Scientist: The site on this DUF433 domain-containing protein from Planctomycetia mixes charged side chains with aromatic and aliphatic ones. How does a 75-residue helical minibinder cover such a surface when burying a charge costs it its water?

The target is: MSTIVKYPHLSIDADGTARIDGTRYKVIHLAGEHYHYGWSAEEILRQHPDLRPEQVYAALTYFYDHHESMVGAMSEAADVARREAAKQPISRADLMKRRMNREP

The starting binder is: SERLLREFIEVAEVLKEQSKDEDIIAFLEHVQRRLAHAVKEISKMSAKDVESVVDEQTNMFLVLAGKISKEIASQ

This is the structural model for those sequences.
């Protein structure tokens, strides 16, 4: 029998996406900051001042409970972005021009 | 390079101004934090690590720019 609250402070969207409950933060994005940058929970808190410690630790707990699948999802997201970017009609140079055309 | 990372932070800001989609804006803010961290740590990153960050962010921005263009065209 599963507990009623398996991951306090998190909600699971209908598509299975874990999110910090009541926020726009997806667990996979915080996990990525931890996994790729080596950020501890303390550094994540410094970089996300609108989050509380219990929220960050819940997200990291979820990440380690689902480590292989989440690391795989991070890799797949990068591959999807690469494939979709190749279909776009604009280039990196076009993107960079947008910042130069911005009025002060 | 550090300069290129800072330029991407500027691109993200421009894209945020162009969108009303809260999920796109939130993701762009996440990307800006990733880039700001990379700028702070650039002396500890290999050239390959910097190149990988730049390539990944370029791909994401091209996809997001396309989504924003469709958002605008549908208005």
């Amino acid at each position: 029998m599963s507990t009623i609250v398996k991951y306090p402070h998190l909600s699971i969207d209908a598509d299975g996406t874990a999110r910090i409950d009541g926020t726009r933060y997806k667990v996979i994005h915080l996990a990525g900051e931890h996994y790729h940058y080596g950020w501890s929970a303390e550094e994540i808190l410094r970089q996300h001042p609108d989050l509380r410690p219990e929220q960050v630790y819940a997200a990291l707990t979820y990440f380690y409970d689902h480590h292989e699948s989440m690391v795989g999802a991070m890799s797949e997201a990068a591959d999807v972005a690469r494939r979709e970017a190749a279909k776009q009609p604009i280039s990196r140079a076009d993107l960079m021009k947008r910042r130069m055309n911005r009025e002060p | 390079s550090e300069r290129l990372l800072r330029e991407f932070i500027e691109v993200a800001e421009v894209l945020k101004e162009q969108s009303k989609d809260e999920d796109i804006i939130a993701f762009l803010e996440h990307v800006q934090r990733r880039l700001a961290h990379a700028v702070k740590e650039i002396s500890k990153m290999s050239a390959k690590d910097v190149e990988s960050v730049v390539d990944e962010q370029t791909n994401m921005f091209l996809v997001l720019a396309g989504k924003i263009s469709k958002e605008i065209a549908s208005q």

Colleague: We can compare variants one change at a time, each against the working design, meaning the best so far. All structures and binding effects here are computed predictions, not experimental findings.

Scientist: Does F61L make the binder less effective?

Colleague: No, it is predicted to be more effective, and F61L is carried forward. In the binder's third helix, Phe61 rests against target Leu95, which the smaller leucine hardly reaches. Binder Gln18 also loses its hydrogen bond to target Arg98, and binder Leu62 its contact with target Gln88. These losses don't explain the gain.

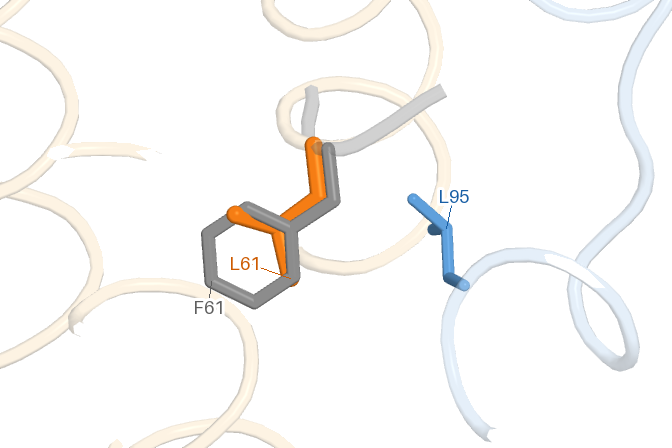
F61L beside target Leu95, with the old side chain gray, the new one orange and the target residue blue. Dashes in these pictures mark polar contacts in a single prediction; the text goes by what most predictions agree on, which may be fewer bonds.

Scientist: With T58F, is binding stronger or weaker?

Colleague: Much weaker, by prediction, so Thr58 stays. This third-helix threonine touches target Arg92, and phenylalanine reaches target Leu95 as well. Some contacts appear elsewhere, but binder Leu62 loses target Ser91 and binder Val63 loses target Ala85. The bulky ring may disturb how the helix sits.

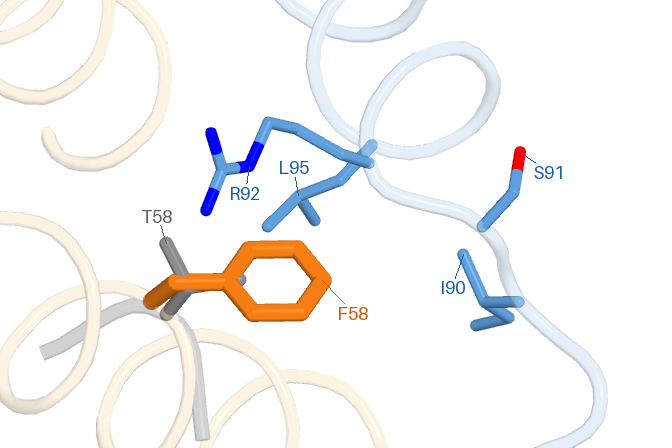
T58F with target Ile90, Ser91, Arg92 and Leu95.

Scientist: Is the E22S variant worse at binding than the working design?

Colleague: No, it is modelled as equivalent, and Glu22 stays. This second-helix glutamate forms a salt bridge with target Arg24, which serine only grazes. That bridge seems to add little.

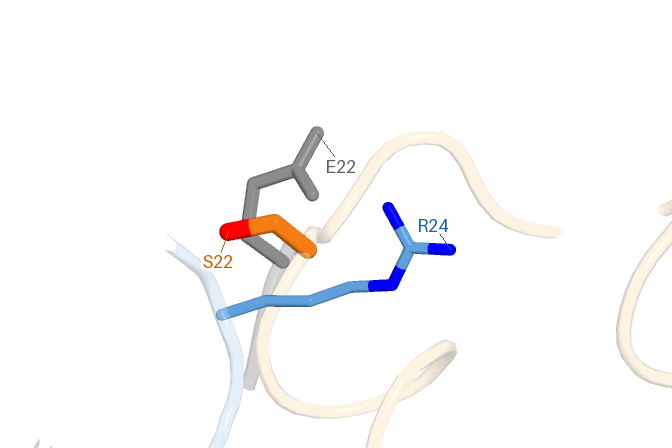
E22S beside target Arg24.

Scientist: Is the V11W version a better binder?

Colleague: No, it is predicted to be far poorer and is set aside. Val11, in the first helix, nestles against target Leu95 and Met96. With tryptophan there is no reliable placement, so I can't describe new contacts. Plausibly the indole is too large for this hydrophobic spot.

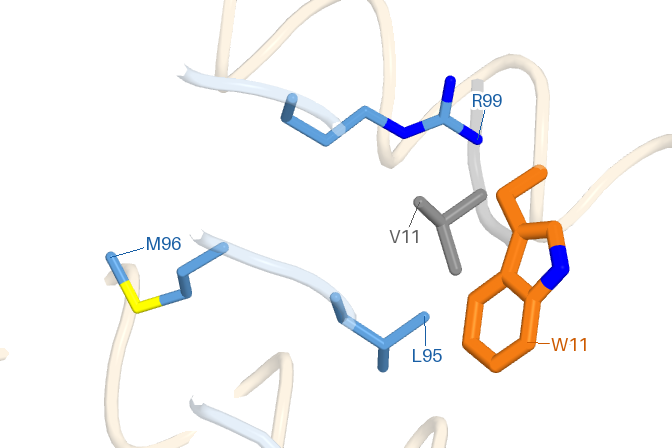
V11W with target Leu95, Met96 and Arg99.

Scientist: Does the binder bind better with H37Q?

Colleague: No, predicted binding is about the same, so His37 remains. From the second helix it lies against target Tyr37 and Trp39, and glutamine keeps both contacts. Its flat, polar amide can apparently stand in for the imidazole.

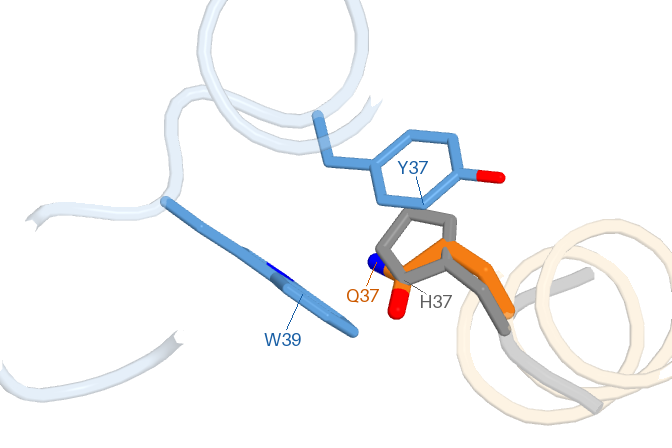
H37Q beside target Tyr37 and Trp39.

Scientist: Does E7D retain, exceed or fall short of the working design's binding?

Colleague: It is expected to retain it, and Glu7 stays. Either acid at this first-helix position touches target Met96 and Arg99 and forms a salt bridge with the arginine. The shorter chain seems sufficient.

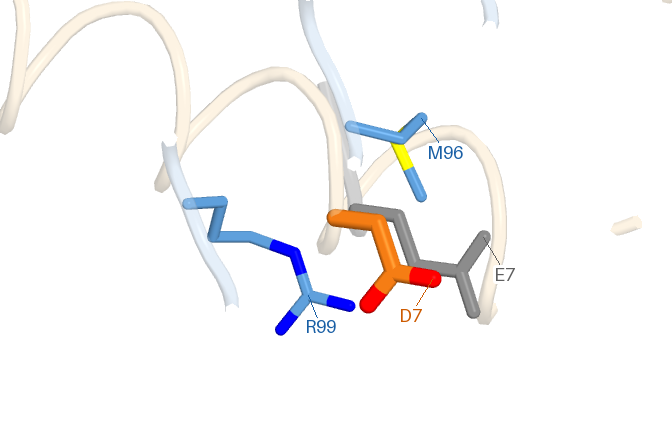
E7D beside target Met96 and Arg99.

Scientist: Does H37I render the binder less effective?

Colleague: Yes, far less effective in the prediction, so it is dropped. The histidine's contacts with target Tyr37 and Trp39 give way to an arrangement too uncertain to interpret. Since glutamine is tolerated, I infer that this position needs polarity, or a side chain that doesn't branch next to the backbone as isoleucine does.

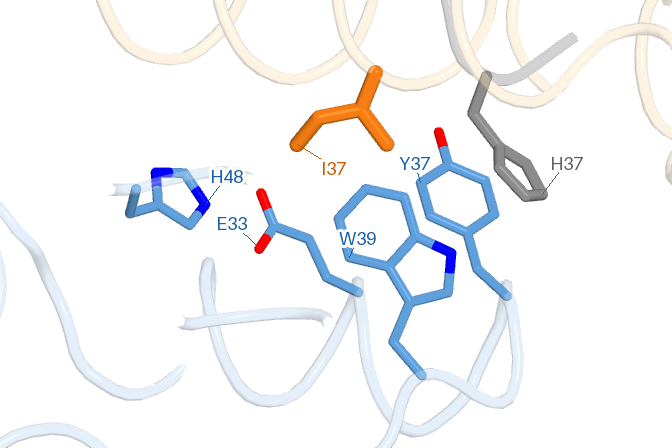
H37I with target Glu33, Tyr37, Trp39 and His48.

Scientist: Which word fits binding with E29I, stronger or weaker?

Colleague: Weaker, as computed, so Glu29 stays. This second-helix acid forms a salt bridge with target Arg24, while isoleucine is uncharged and scarcely meets it. The pairing seems to matter more than binder Glu22's bridge to the same arginine.

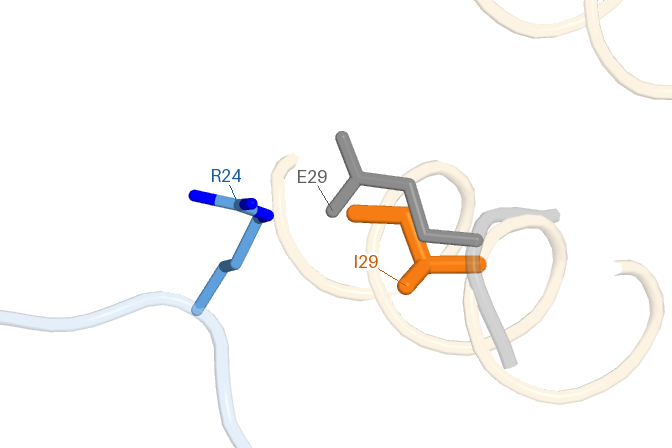
E29I beside target Arg24.

Scientist: Is the R34A variant worse at binding?

Colleague: No, it is predicted to be better, and the working design becomes R34A+F61L. In the second helix, Arg34 leans on target Tyr37, which alanine only brushes. No new contact explains the gain. Removing a long, flexible cation may help against a target with many basic residues.

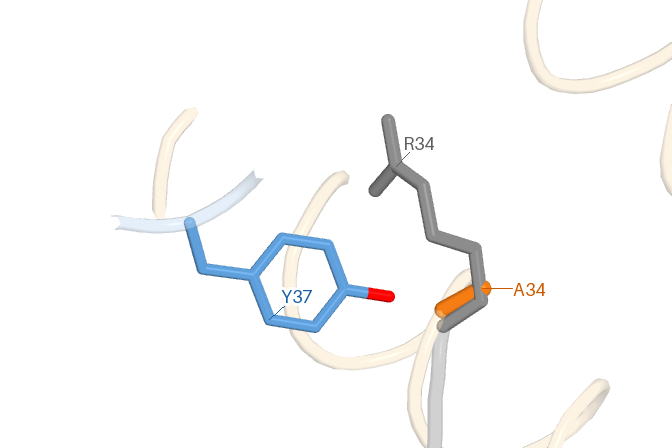
R34A beside target Tyr37.

Scientist: Is the V54T version a better binder than that working design?

Colleague: No, they are modelled as on par, and Val54 remains. Valine and threonine have similar shapes, and from this third-helix position both merely skim target Arg92. The added hydroxyl probably has little to act on.

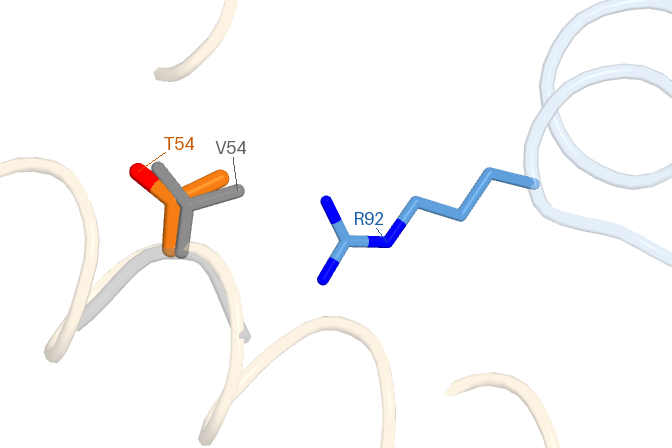
V54T beside target Arg92.

Scientist: Does binding improve with D55A?

Colleague: No, it is predicted to be about the same, so Asp55 stays. Its salt bridge from the third helix to target Arg92 disappears, and alanine makes no consistent contact with the target. The bridge may only just repay the cost of taking water from both charges.

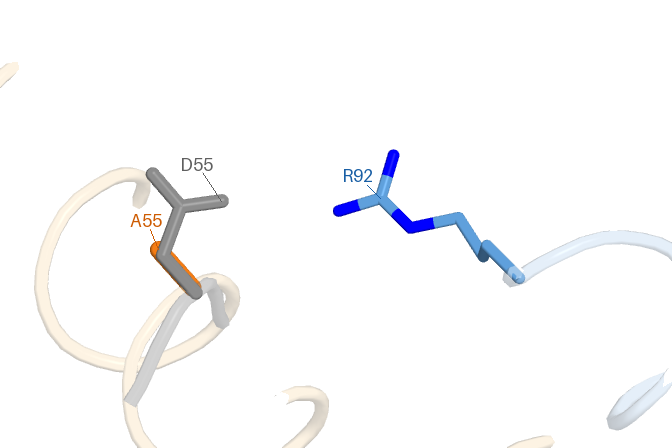
D55A beside target Arg92.

Scientist: Does E22R match, exceed or fall short of the working design?

Colleague: It matches it in computed binding and isn't adopted. Binder Glu22's salt bridge to target Arg24 goes, and the new arginine lies against target Arg19 and Arg24, its charge close to the former's. With serine also tolerated, this position appears indifferent to charge.

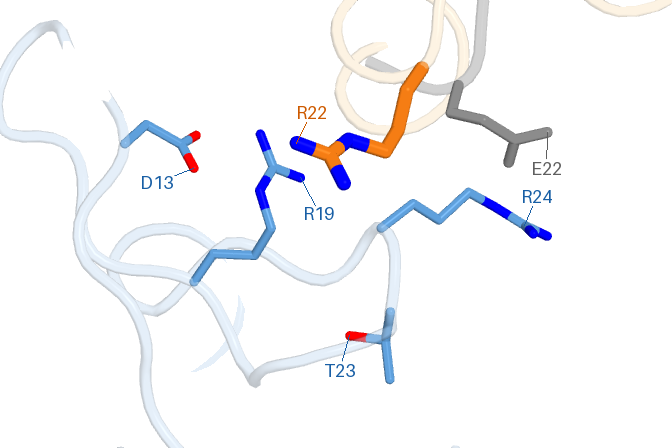
E22R with target Asp13, Arg19, Thr23 and Arg24.

Scientist: Does E10D make the binder less effective?

Colleague: No, it is expected to be equally effective, and Glu10 remains. This first-helix glutamate both touches target Arg99 and forms a salt bridge with it. Aspartate keeps the contact without the bridge, suggesting that the bridge is dispensable.

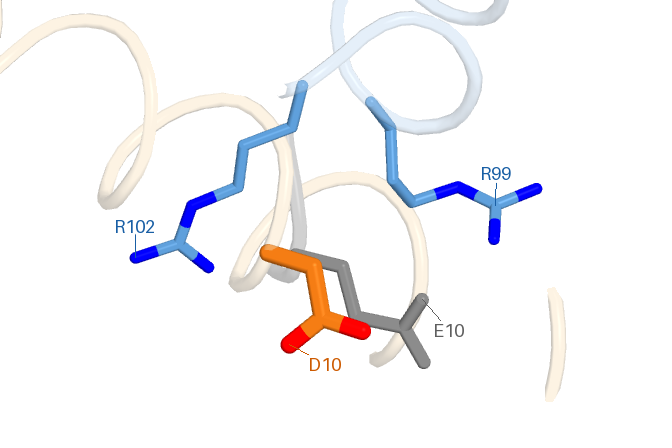
E10D beside target Arg99 and Arg102.

Scientist: Is binding stronger or weaker with F27D?

Colleague: Much stronger, by prediction, so F27D joins the working design. In the second helix, Phe27 rests on target His29, whereas aspartate forms a salt bridge with target Lys26. Binder Glu56 also gains contact with target Ala78. A small anion probably suits this polar, basic patch better than a hydrophobic ring does.

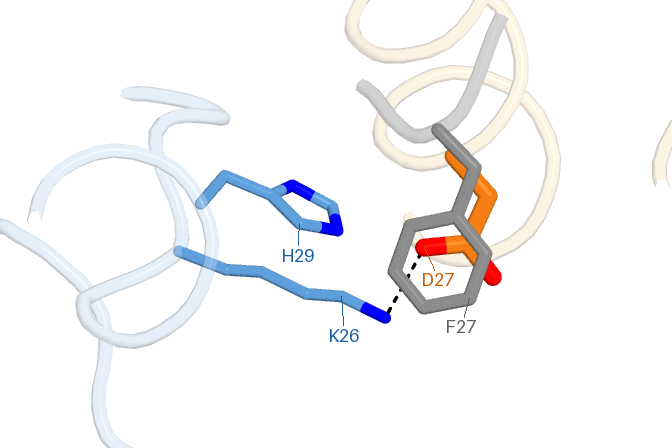
F27D beside target Lys26 and His29.

Scientist: Is the D23W variant worse at binding than the working design?

Colleague: Yes, it is modelled as worse, and Asp23 stays. This second-helix acid forms salt bridges with target Arg19 and Lys26, though it sits near the like charge of target Asp13. Tryptophan touches those residues and target Thr17, but the added packing apparently can't replace the charge pairing.

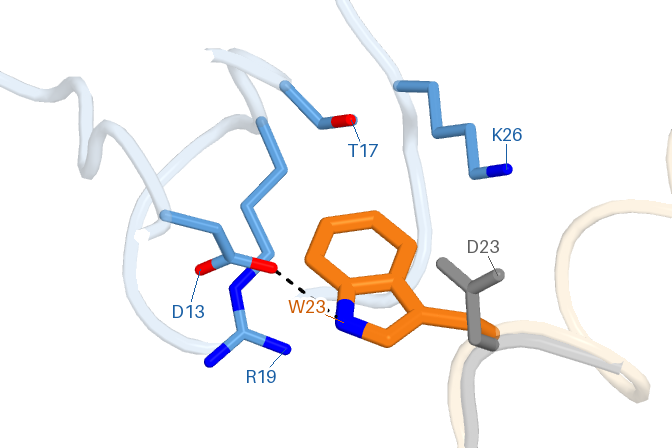
D23W with target Asp13, Thr17, Arg19 and Lys26.

Scientist: Is the E10M version a better binder?

Colleague: No, the predictions put them on par, so Glu10 is kept. Methionine lies against target Arg99 without the glutamate's salt bridge, and binder Glu7 loses its packing against that arginine. As with aspartate here, giving up the bridge seems to cost little.

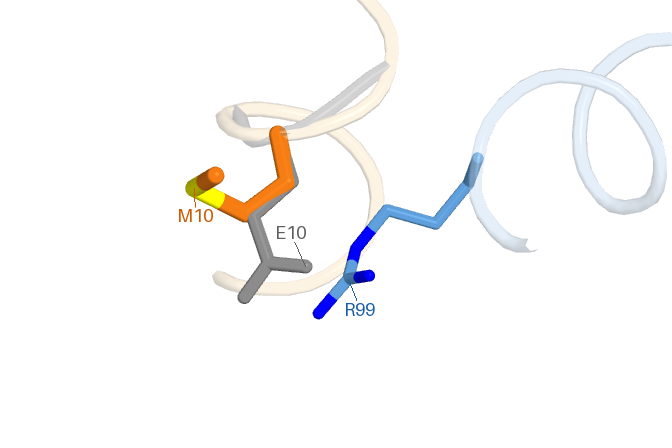
E10M beside target Arg99.

Scientist: Which design is best overall?

Colleague: F27D+R34A+F61L, which is predicted to bind far better than the start and has a confidently modelled interface.

Its sequence is: SERLLREFIEVAEVLKEQSKDEDIIADLEHVQRALAHAVKEISKMSAKDVESVVDEQTNMLLVLAGKISKEIASQ

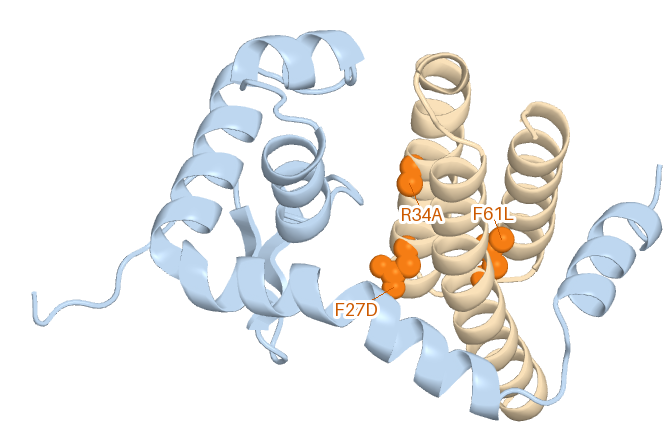
The whole final complex, with the target pale blue, the binder pale orange and the side chains of F27D+R34A+F61L as orange spheres.

Scientist: So what does this target want from a binder?

Colleague: The predictions favor acids on the second helix facing the target's basic patch: binder Asp23 with target Arg19 and Lys26, binder Asp27 with that same lysine, and binder Glu29 with target Arg24. Salt bridges from binder positions 10, 22 and 55 each look optional, and position 7 accepts either acid.

They also favor modest hydrophobic side chains around target Leu95 and Met96, with binder Val11 and Leu62 supplying packing and leucine preferred to phenylalanine at 61. Binder Asn59 and Val63 lie on the target helix around Ala85, though neither they nor Leu62 are varied here. Near the target's aromatic Tyr37, binder position 37 suits histidine or glutamine, and 34 does better with alanine than arginine.

What they disfavor on the binder is a large ring at 11, 23, 27 or 58, and isoleucine at 29 or 37. At 23 and 58, the ring touches more of the target and still lowers predicted binding.